# Shaping a minibinder to the loops of D-aminoacyl-tRNA deacylase

A tryptophan in a surface loop marked the binding site on D-aminoacyl-tRNA deacylase from Actinomycetes. Around it lay phenylalanines, prolines and several polar side chains, facing a helical minibinder of 73 residues.

Target sequence: MRAVVQRVSSASVTVDGTTVGAIDEPGLLVLVGVTHTDTPAEAARLAAKLWGLRILSGEKSCSDIGAPLLVVSQFTLYGDTRKGRRPTWQAAAPGPVAEPLVEAVCAELRGLGAHVETGVFGADMKVGLTNDGPITLVLEI

Starting binder: GEEREDLIDDLYDEFMKKSYGLPKSKFEDLLVEMLKKYPDNRDPVLEAFAKYAKESGASEEEIQKTKDRALNQ

Modelled complex:
């Protein structure tokens, strides 16, 4: 399971011009990609990592200050760019496998006490953010 | 050969991109669309579909029935 995590002062997801998820305070924007071998165990480990990651102001975590997370599915994190100019996607899990695992990440975070906002799985999402750092991390679980 | 496997990979990736938010109930309609788009490459389309459907949790019986229905349209 892969994630790209950005520290943000704000972030939002729009679908067809309508905001479907947003955070309007310091928090994390998280893009999540699922591969074929992922299980609920990877979702739980990613959630725990995100909750305790000390990259907010003052080396605080979301768990330290109750900061929100905006979690968005992104299968293109498993894009293979090694063979040419066009990425290939065979390393990404198909939608029916990936959707429940992205939901599991959100459920695990909420179970830890997080405020979790989401996009719409598989939708044509426009993701807006202000990266406040900048801080961007790539996580491999 | 390698050209045929590259074509199957390309068709698989098209299924992946187009299906990634669709319920499994829509995969037959997408297969019909792909067969019409690539009339000279029907066997590679079916092979790519079967691979994607199997990874999505479909049984071999379900895959074969879906292929048979799509080919009769």
């Amino acid at each position: 399971m892969r994630a790209v995590v950005q520290r943000v002062s704000s972030a939002s997801v729009t679908v067809d011009g309508t905001t479907v998820g947003a955070i309007d305070e310091p928090g994390l924007l998280v893009l999540v990609g699922v591969t074929h071998t992922d299980t609920p165990a990877e979702a739980a480990r990613l959630a725990a990592k995100l909750w305790g990651l000390r990259i907010l102001s003052g080396e605080k975590s979301c768990s330290d200050i109750g900061a929100p997370l905006l979690v968005v599915s992104q299968f293109t994190l498993y894009g293979d760019t090694r063979k040419g100019r066009r990425p290939t996607w065979q390393a990404a899990a198909p939608g029916p496998v990936a959707e429940p695992l992205v939901e599991a990440v959100c459920a695990e975070l909420r179970g830890l006490g997080a405020h979790v906002e989401t996009g719409v799985f598989g939708a044509d999402m426009k993701v807006g953010l202000t990266n406040d750092g900048p801080i961007t991390l790539v996580l491999e679980i | 050969g390698e050209e045929r496997e590259d074509l199957i990979d390309d068709l698989y990736d098209e299924f992946m991109k187009k299906s990634y938010g669709l319920p499994k109930s829509k995969f037959e309609d997408l297969l019909v669309e792909m067969l019409k788009k690539y009339p000279d490459n029907r066997d590679p389309v079916l092979e790519a579909f079967a691979k994607y459907a199997k990874e999505s949790g479909a049984s071999e019986e379900e895959i074969q029935k879906t292929k048979d229905r799509a080919l009769n349209q």

The structures and binding effects described here were computed, and however plausible, they remain predictions.

The binder's first helix lay along the target loop containing Trp89 and Gln90. A binder loop reached toward target Phe75 and Phe121, while the second and third helices met the stretch from target Pro94 to Pro96. Each candidate was made from the running best, initially the starting binder, and compared with it.

## The first helix and the aromatic patch

The binder bearing methionine 16 to leucine and phenylalanine 27 to methionine was predicted to underperform the running best. Met16, in the first helix, had rested against target Phe75, Ala92, Ala93 and Pro94. Leucine reached Trp89 but let go of Phe75 and Ala93. In the second helix, Met27 gave up the contact that Phe27 had made with target Pro96. Either change could have been responsible, and neither was kept.

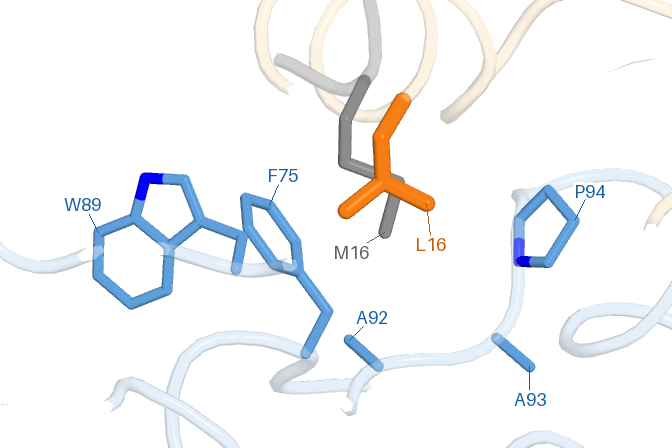
Methionine 16 to leucine near Phe75, Trp89 and Pro94, with the old side chain in gray, the new one in orange and target residues in blue. Each close-up shows one of several predicted models, with close polar atoms joined by dashes; some don't hold up in repeat predictions, and the text doesn't count them.

The computed affinity conferred by methionine 16 to phenylalanine exceeded that of the running best. The ring retained all of methionine's partners and added target Trp89. A broad, nonpolar face probably suited this patch of aromatic and small aliphatic residues, even though binder Tyr52 lost its hydrogen bond to the backbone of target Gly95. This candidate became the running best.

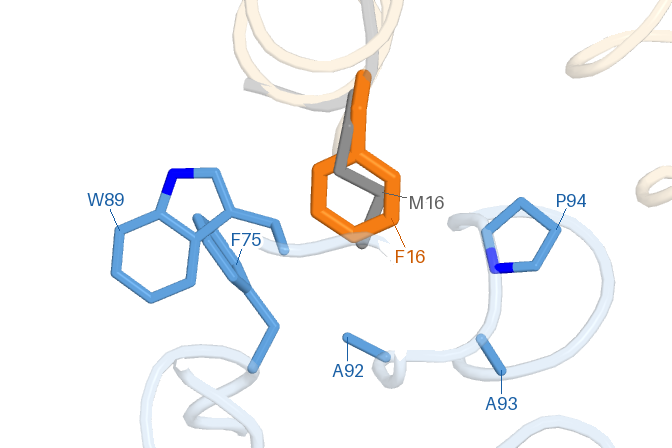
Methionine 16 to phenylalanine among target Phe75, Trp89, Ala92, Ala93 and Pro94.

## The rim and the center of the interface

Changing lysine 24 to isoleucine left the binder's modelled hold on the target looser. Both side chains lay against target Pro96 from the second helix, so the contacts did not explain the loss. Lysine stayed.

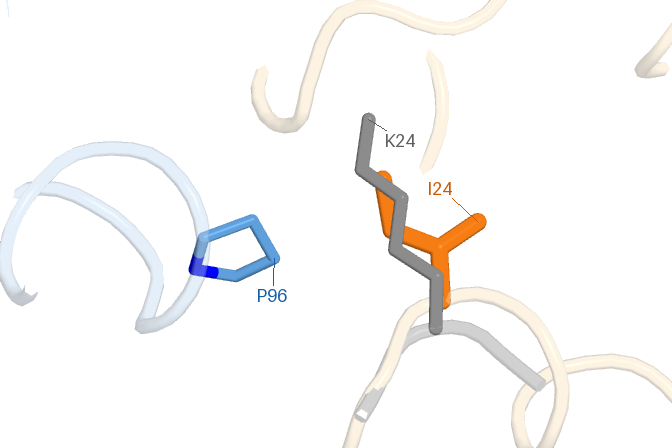
Lysine 24 to isoleucine beside target Pro96.

There was reason to expect that lysine 51 to tryptophan made binding weaker. Lys51, in the third helix, had only grazed target Gln90, whereas tryptophan settled against it. A large hydrophobic ring may have gained little from so polar a partner, and the change was dropped.

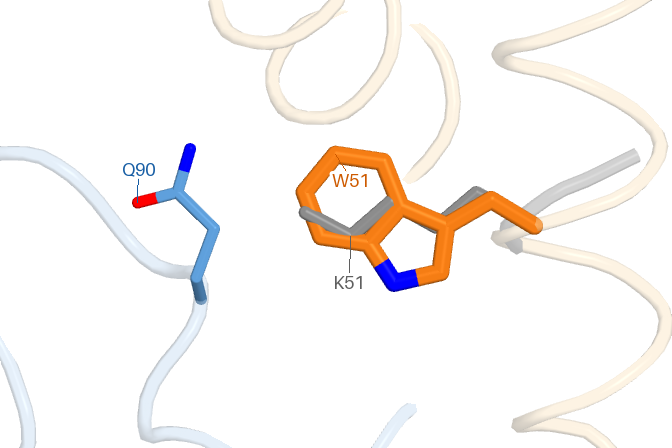
Lysine 51 to tryptophan beside target Gln90.

The phenylalanine 16 to tyrosine variant was predicted to be far less able to bind. Tyrosine preserved the ring's contacts and added a hydrogen bond to the backbone of target Ala93. Burying a hydroxyl costs its interactions with water, and the new bond may not have repaid that cost in this nonpolar patch. Phe16 remained.

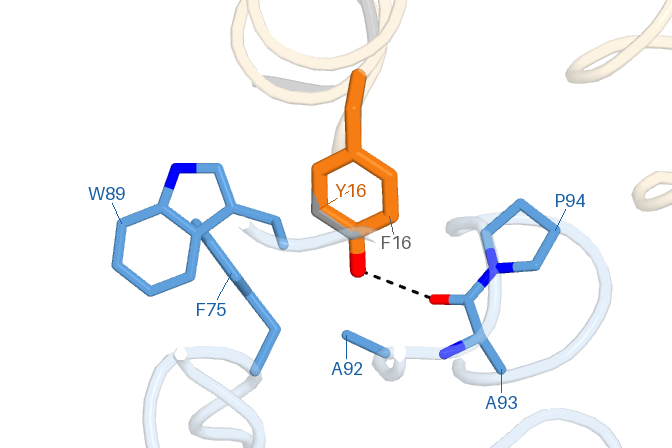
Phenylalanine 16 to tyrosine among target Phe75, Trp89, Ala93 and Pro94.

## Around the target's Pro94

The binder bearing glutamate 55 to phenylalanine performed much like the running best in the calculations. From the third helix, either residue touched target His36 and Pro94. The aromatic ring found no new partner, and glutamate was retained.

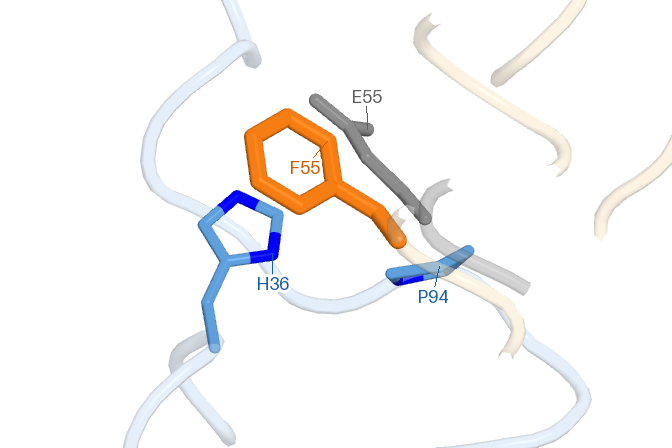
Glutamate 55 to phenylalanine beside target His36 and Pro94.

With tyrosine 52 changed to arginine, predicted affinity trailed that of the running best by a wide margin. Tyr52, also in the third helix, had leaned on target Pro94. The arginine candidate could not be placed reliably on the target, leaving its contacts unknown. A charged group may have been unwelcome beside the proline ring, and the change was discarded.

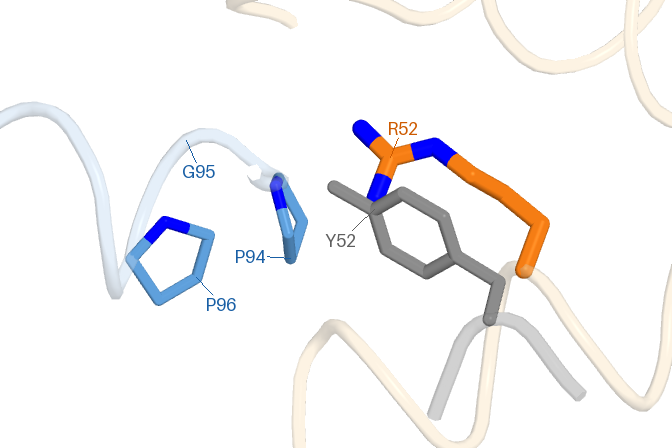
Tyrosine 52 to arginine near target Pro94, Gly95 and Pro96.

Changing phenylalanine 16 to histidine greatly loosened the modelled hold. Histidine stayed against target Ala92 and Pro94 and hydrogen-bonded to the Ala93 backbone, but lost Phe75 and Trp89. As with tyrosine, a polar ring seemed a poor match for the patch despite its hydrogen bond. Phenylalanine was kept.

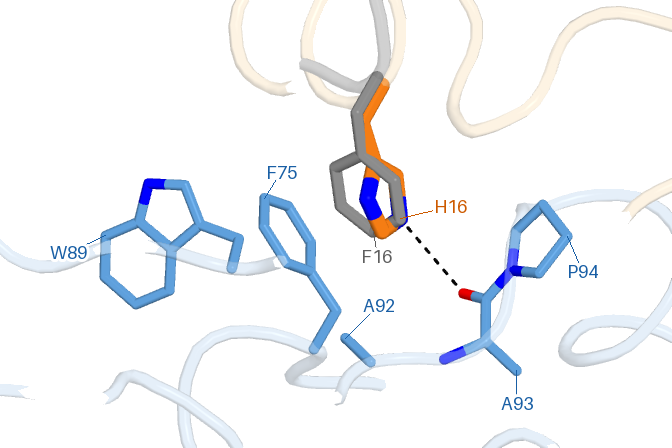
Phenylalanine 16 to histidine near target Phe75, Trp89, Ala92, Ala93 and Pro94.

Tyrosine 52 to leucine was expected to make binding neither stronger nor weaker. Leucine scarcely reached target Pro94, so the tyrosine's close packing appeared dispensable. Arginine's effect had therefore more likely come from its charge or shape than from removal of the ring. Tyr52 stayed in place.

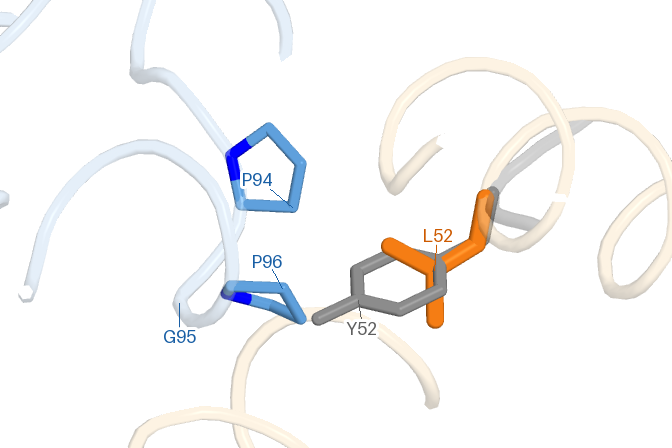
Tyrosine 52 to leucine near target Pro94, Gly95 and Pro96.

## The binder loop and the end of the third helix

The tyrosine 20 to glutamine variant was computed to be much less able to bind. From the binder loop, Tyr20 had spanned target Phe75, Gly95, Phe121 and Gly122, while glutamine touched only Phe75. A slender polar side chain apparently could not replace a ring lying between the phenylalanines, and it was not adopted.

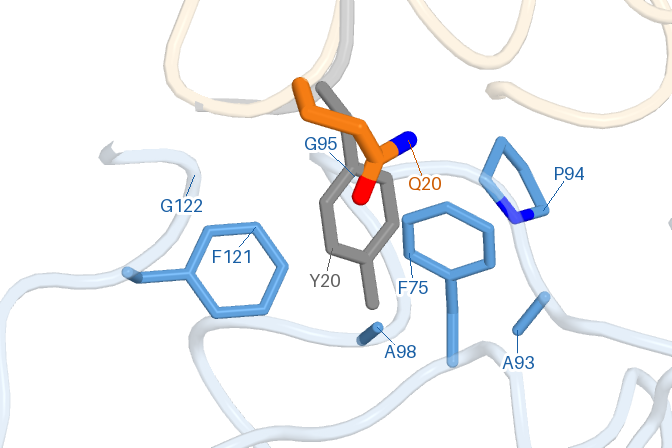
Tyrosine 20 to glutamine near target Phe75, Gly95, Phe121 and Gly122.

The candidate bearing serine 56 to aspartate was predicted to underperform the running best. Ser56, in the third helix, had touched target Pro96, and aspartate touched Pro94 as well. Prolines offer a carboxylate no hydrogen bond donor, which may explain why the extra contact did not help. Serine was retained.

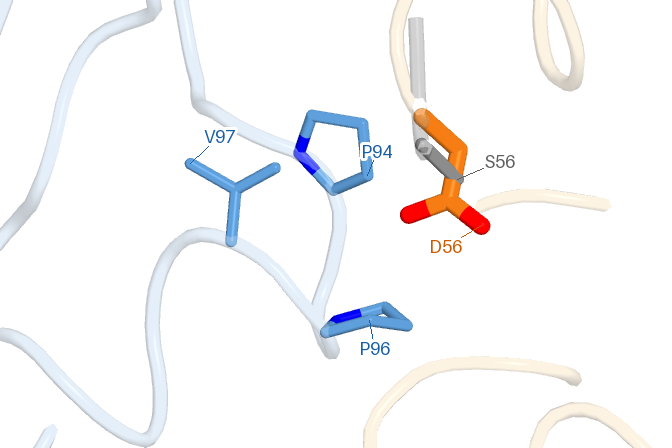
Serine 56 to aspartate near target Pro94, Pro96 and Val97.

## Along the first helix

The predicted affinity conferred by aspartate 13 to tyrosine together with phenylalanine 16 to valine fell far below that of the running best. Asp13 had lain against target Thr88 and Trp89, hydrogen-bonding to the Trp89 backbone and to Gln90, while Phe16 had covered the aromatic patch. No dependable bound structure emerged for the candidate. The loss could not be divided between the changes, and both were dropped.

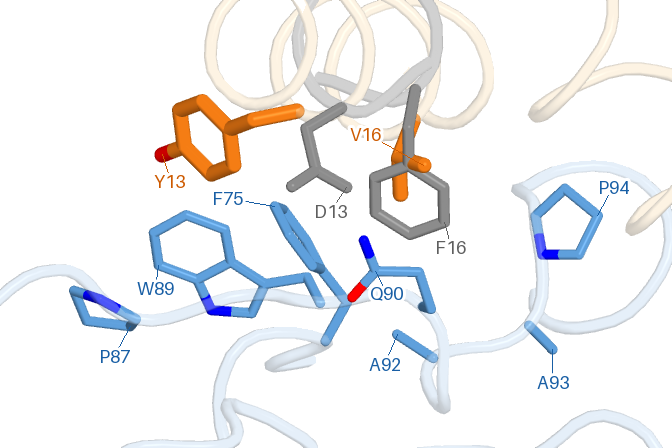
Aspartate 13 to tyrosine and phenylalanine 16 to valine near target Phe75, Trp89, Gln90 and Pro94.

Changing aspartate 6 to glutamate and aspartate 9 to asparagine tightened the modelled hold. Asp6 had lacked a steady partner, but the longer glutamate formed a salt bridge with target Lys83. Asp9 had by then only brushed target Gln90, whereas Asn9 sat against it and made a backbone hydrogen bond. This comparison alone could not apportion the gain, and both changes entered the running best.

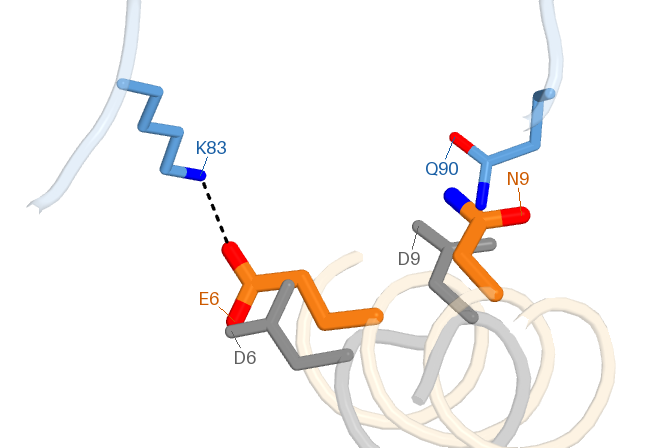
Aspartate 6 to glutamate and aspartate 9 to asparagine beside target Lys83 and Gln90.

## Beside the target's His36

There was reason to expect that glutamate 55 to leucine made binding stronger. Its target partners were still His36 and Pro94. Since phenylalanine had brought no gain here, hydrophobicity alone seemed insufficient, and leucine's branched shape may have fitted those rings better. This candidate became the running best.

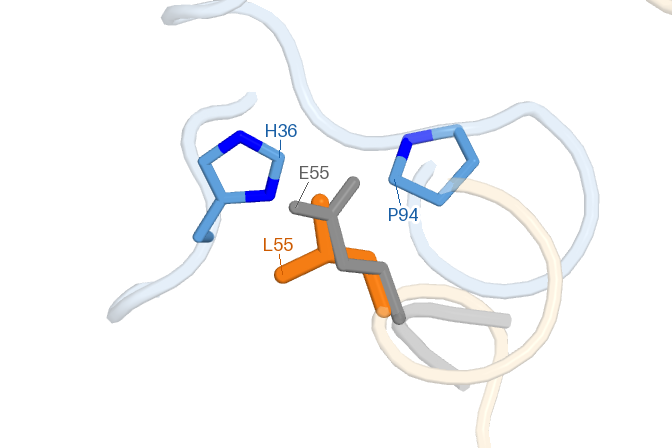
Glutamate 55 to leucine beside target His36 and Pro94.

The leucine 55 to serine variant was predicted to be less able to bind. Serine still touched target Pro94 but no longer reached His36, suggesting that the position needed enough length to meet both. Leucine remained.

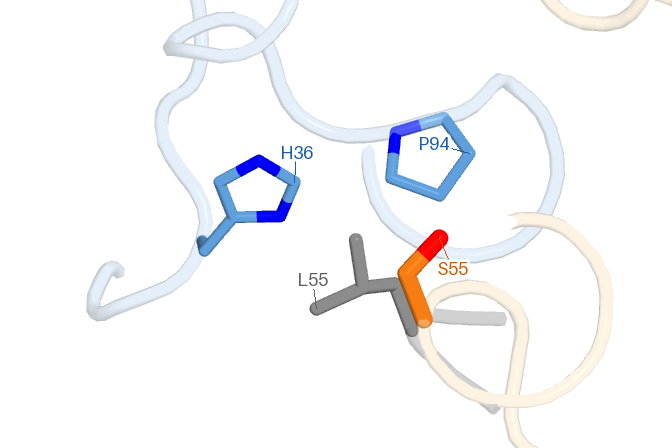
Leucine 55 to serine beside target His36 and Pro94.

## The Gln90 and Phe121 flanks of the target

The binder bearing tyrosine 12 to phenylalanine was predicted to perform far worse than the running best. Both rings lay against target Gln90 from the first helix, but binder Asp13 lost its hydrogen bond to Gln90 while Asn9 gained one. The hydroxyl may have helped organize this polar region, although the contacts did not clearly account for so large an effect. Tyrosine was kept.

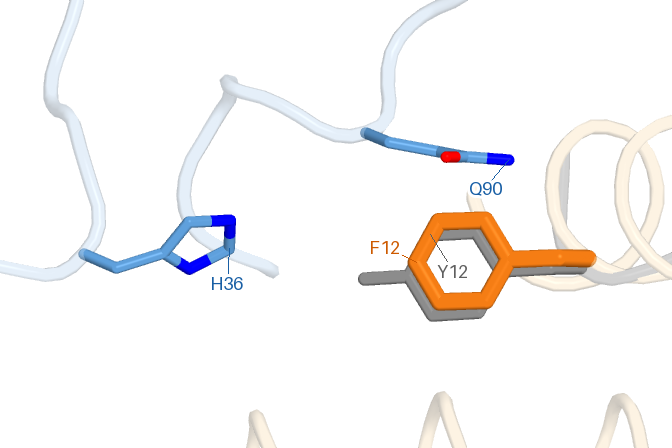
Tyrosine 12 to phenylalanine near target His36 and Gln90.

The computed affinity conferred by glycine 21 to glutamine lagged far behind that of the running best. Gly21, in the binder loop, had only skimmed target Phe121 and Gly122. Glutamine pressed on Gly122, and binder Tyr20 shifted, gaining Pro94 and Gly122 but losing Ala98. The loop may have needed glycine's small size or backbone freedom, and the change was discarded.

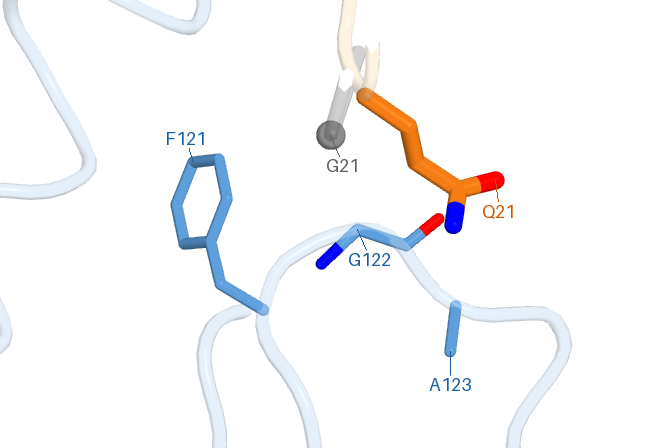
Glycine 21 to glutamine near target Phe121, Gly122 and Ala123.

Returning asparagine 9 to aspartate left the modelled hold about as it was. Either residue packed against target Gln90 and made the backbone hydrogen bond, which does not require a particular side chain. The earlier paired gain therefore probably came mainly from Glu6. Asn9 was carried forward.

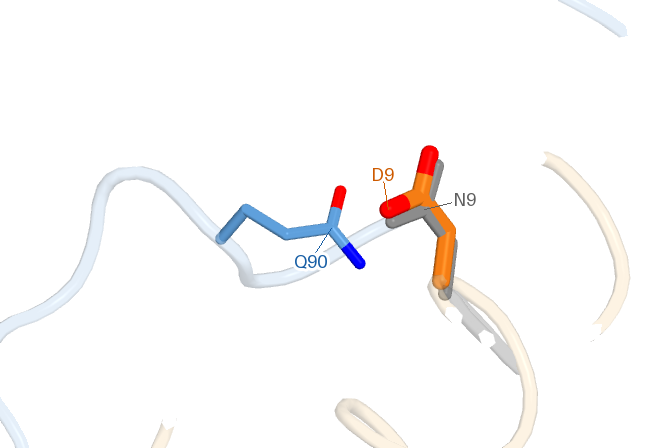
Asparagine 9 to aspartate beside target Gln90.

Aspartate 13 to tyrosine, made alone, was expected to weaken binding greatly. Tyrosine lay against target Phe75 and Trp89 but forfeited the hydrogen bonds to Trp89 and Gln90. Binder Asn9 also lost Gln90, and Phe16 lost Trp89. The bulky ring apparently both removed a polar anchor and disturbed its neighbors, so aspartate stayed.

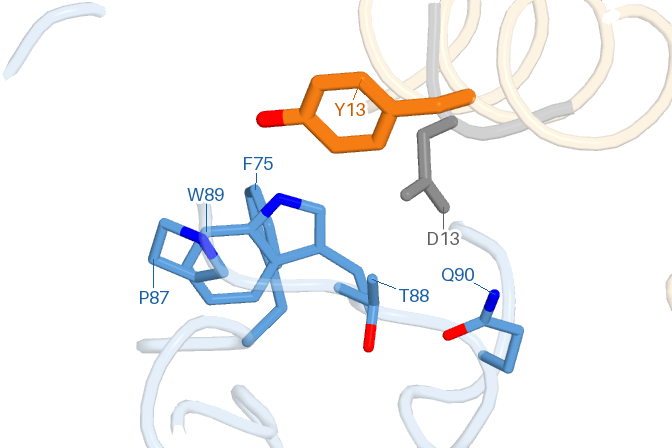
Aspartate 13 to tyrosine near target Phe75, Thr88, Trp89 and Gln90.

## What the target asked of a binder

The best design overall carried Glu6, Asn9, Phe16 and Leu55. Its interface was modelled with confidence, and it was predicted to bind far better than the starting binder.

Final binder: GEEREELINDLYDEFFKKSYGLPKSKFEDLLVEMLKKYPDNRDPVLEAFAKYAKLSGASEEEIQKTKDRALNQ

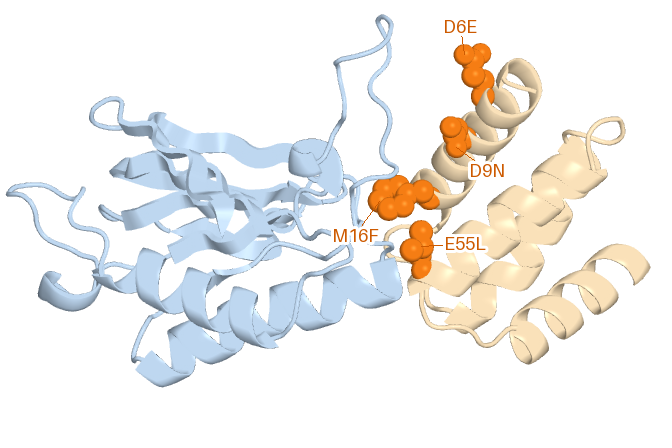
The whole final complex, with the target in pale blue, the binder in pale orange and side chains that differ from the start as orange spheres.

The predictions favored a nonpolar center, with binder Phe16 spread across target Phe75, Trp89 and Pro94, and Tyr20 reaching Phe121 with glycine beside it at 21. Along the target's tryptophan loop they favored Asp13 for its hydrogen bonds, Tyr12 with its hydroxyl, and a glutamate at 6 long enough to reach Lys83. Binder Asp10 paired with target Arg86 but was never varied. Leucine served best at 55, against target His36 and Pro94, while position 9 accepted asparagine or aspartate and position 52 accepted tyrosine or leucine.

They disfavored polar rings at 16, a bulky ring at 13, arginine at 52 or aspartate at 56 beside the target's prolines, and the hydrophobic replacements tried for the lysines at 24 and 51. An added contact or hydrogen bond was not enough for a predicted gain, which seemed to require a side chain matching both the shape and the polarity of its surroundings.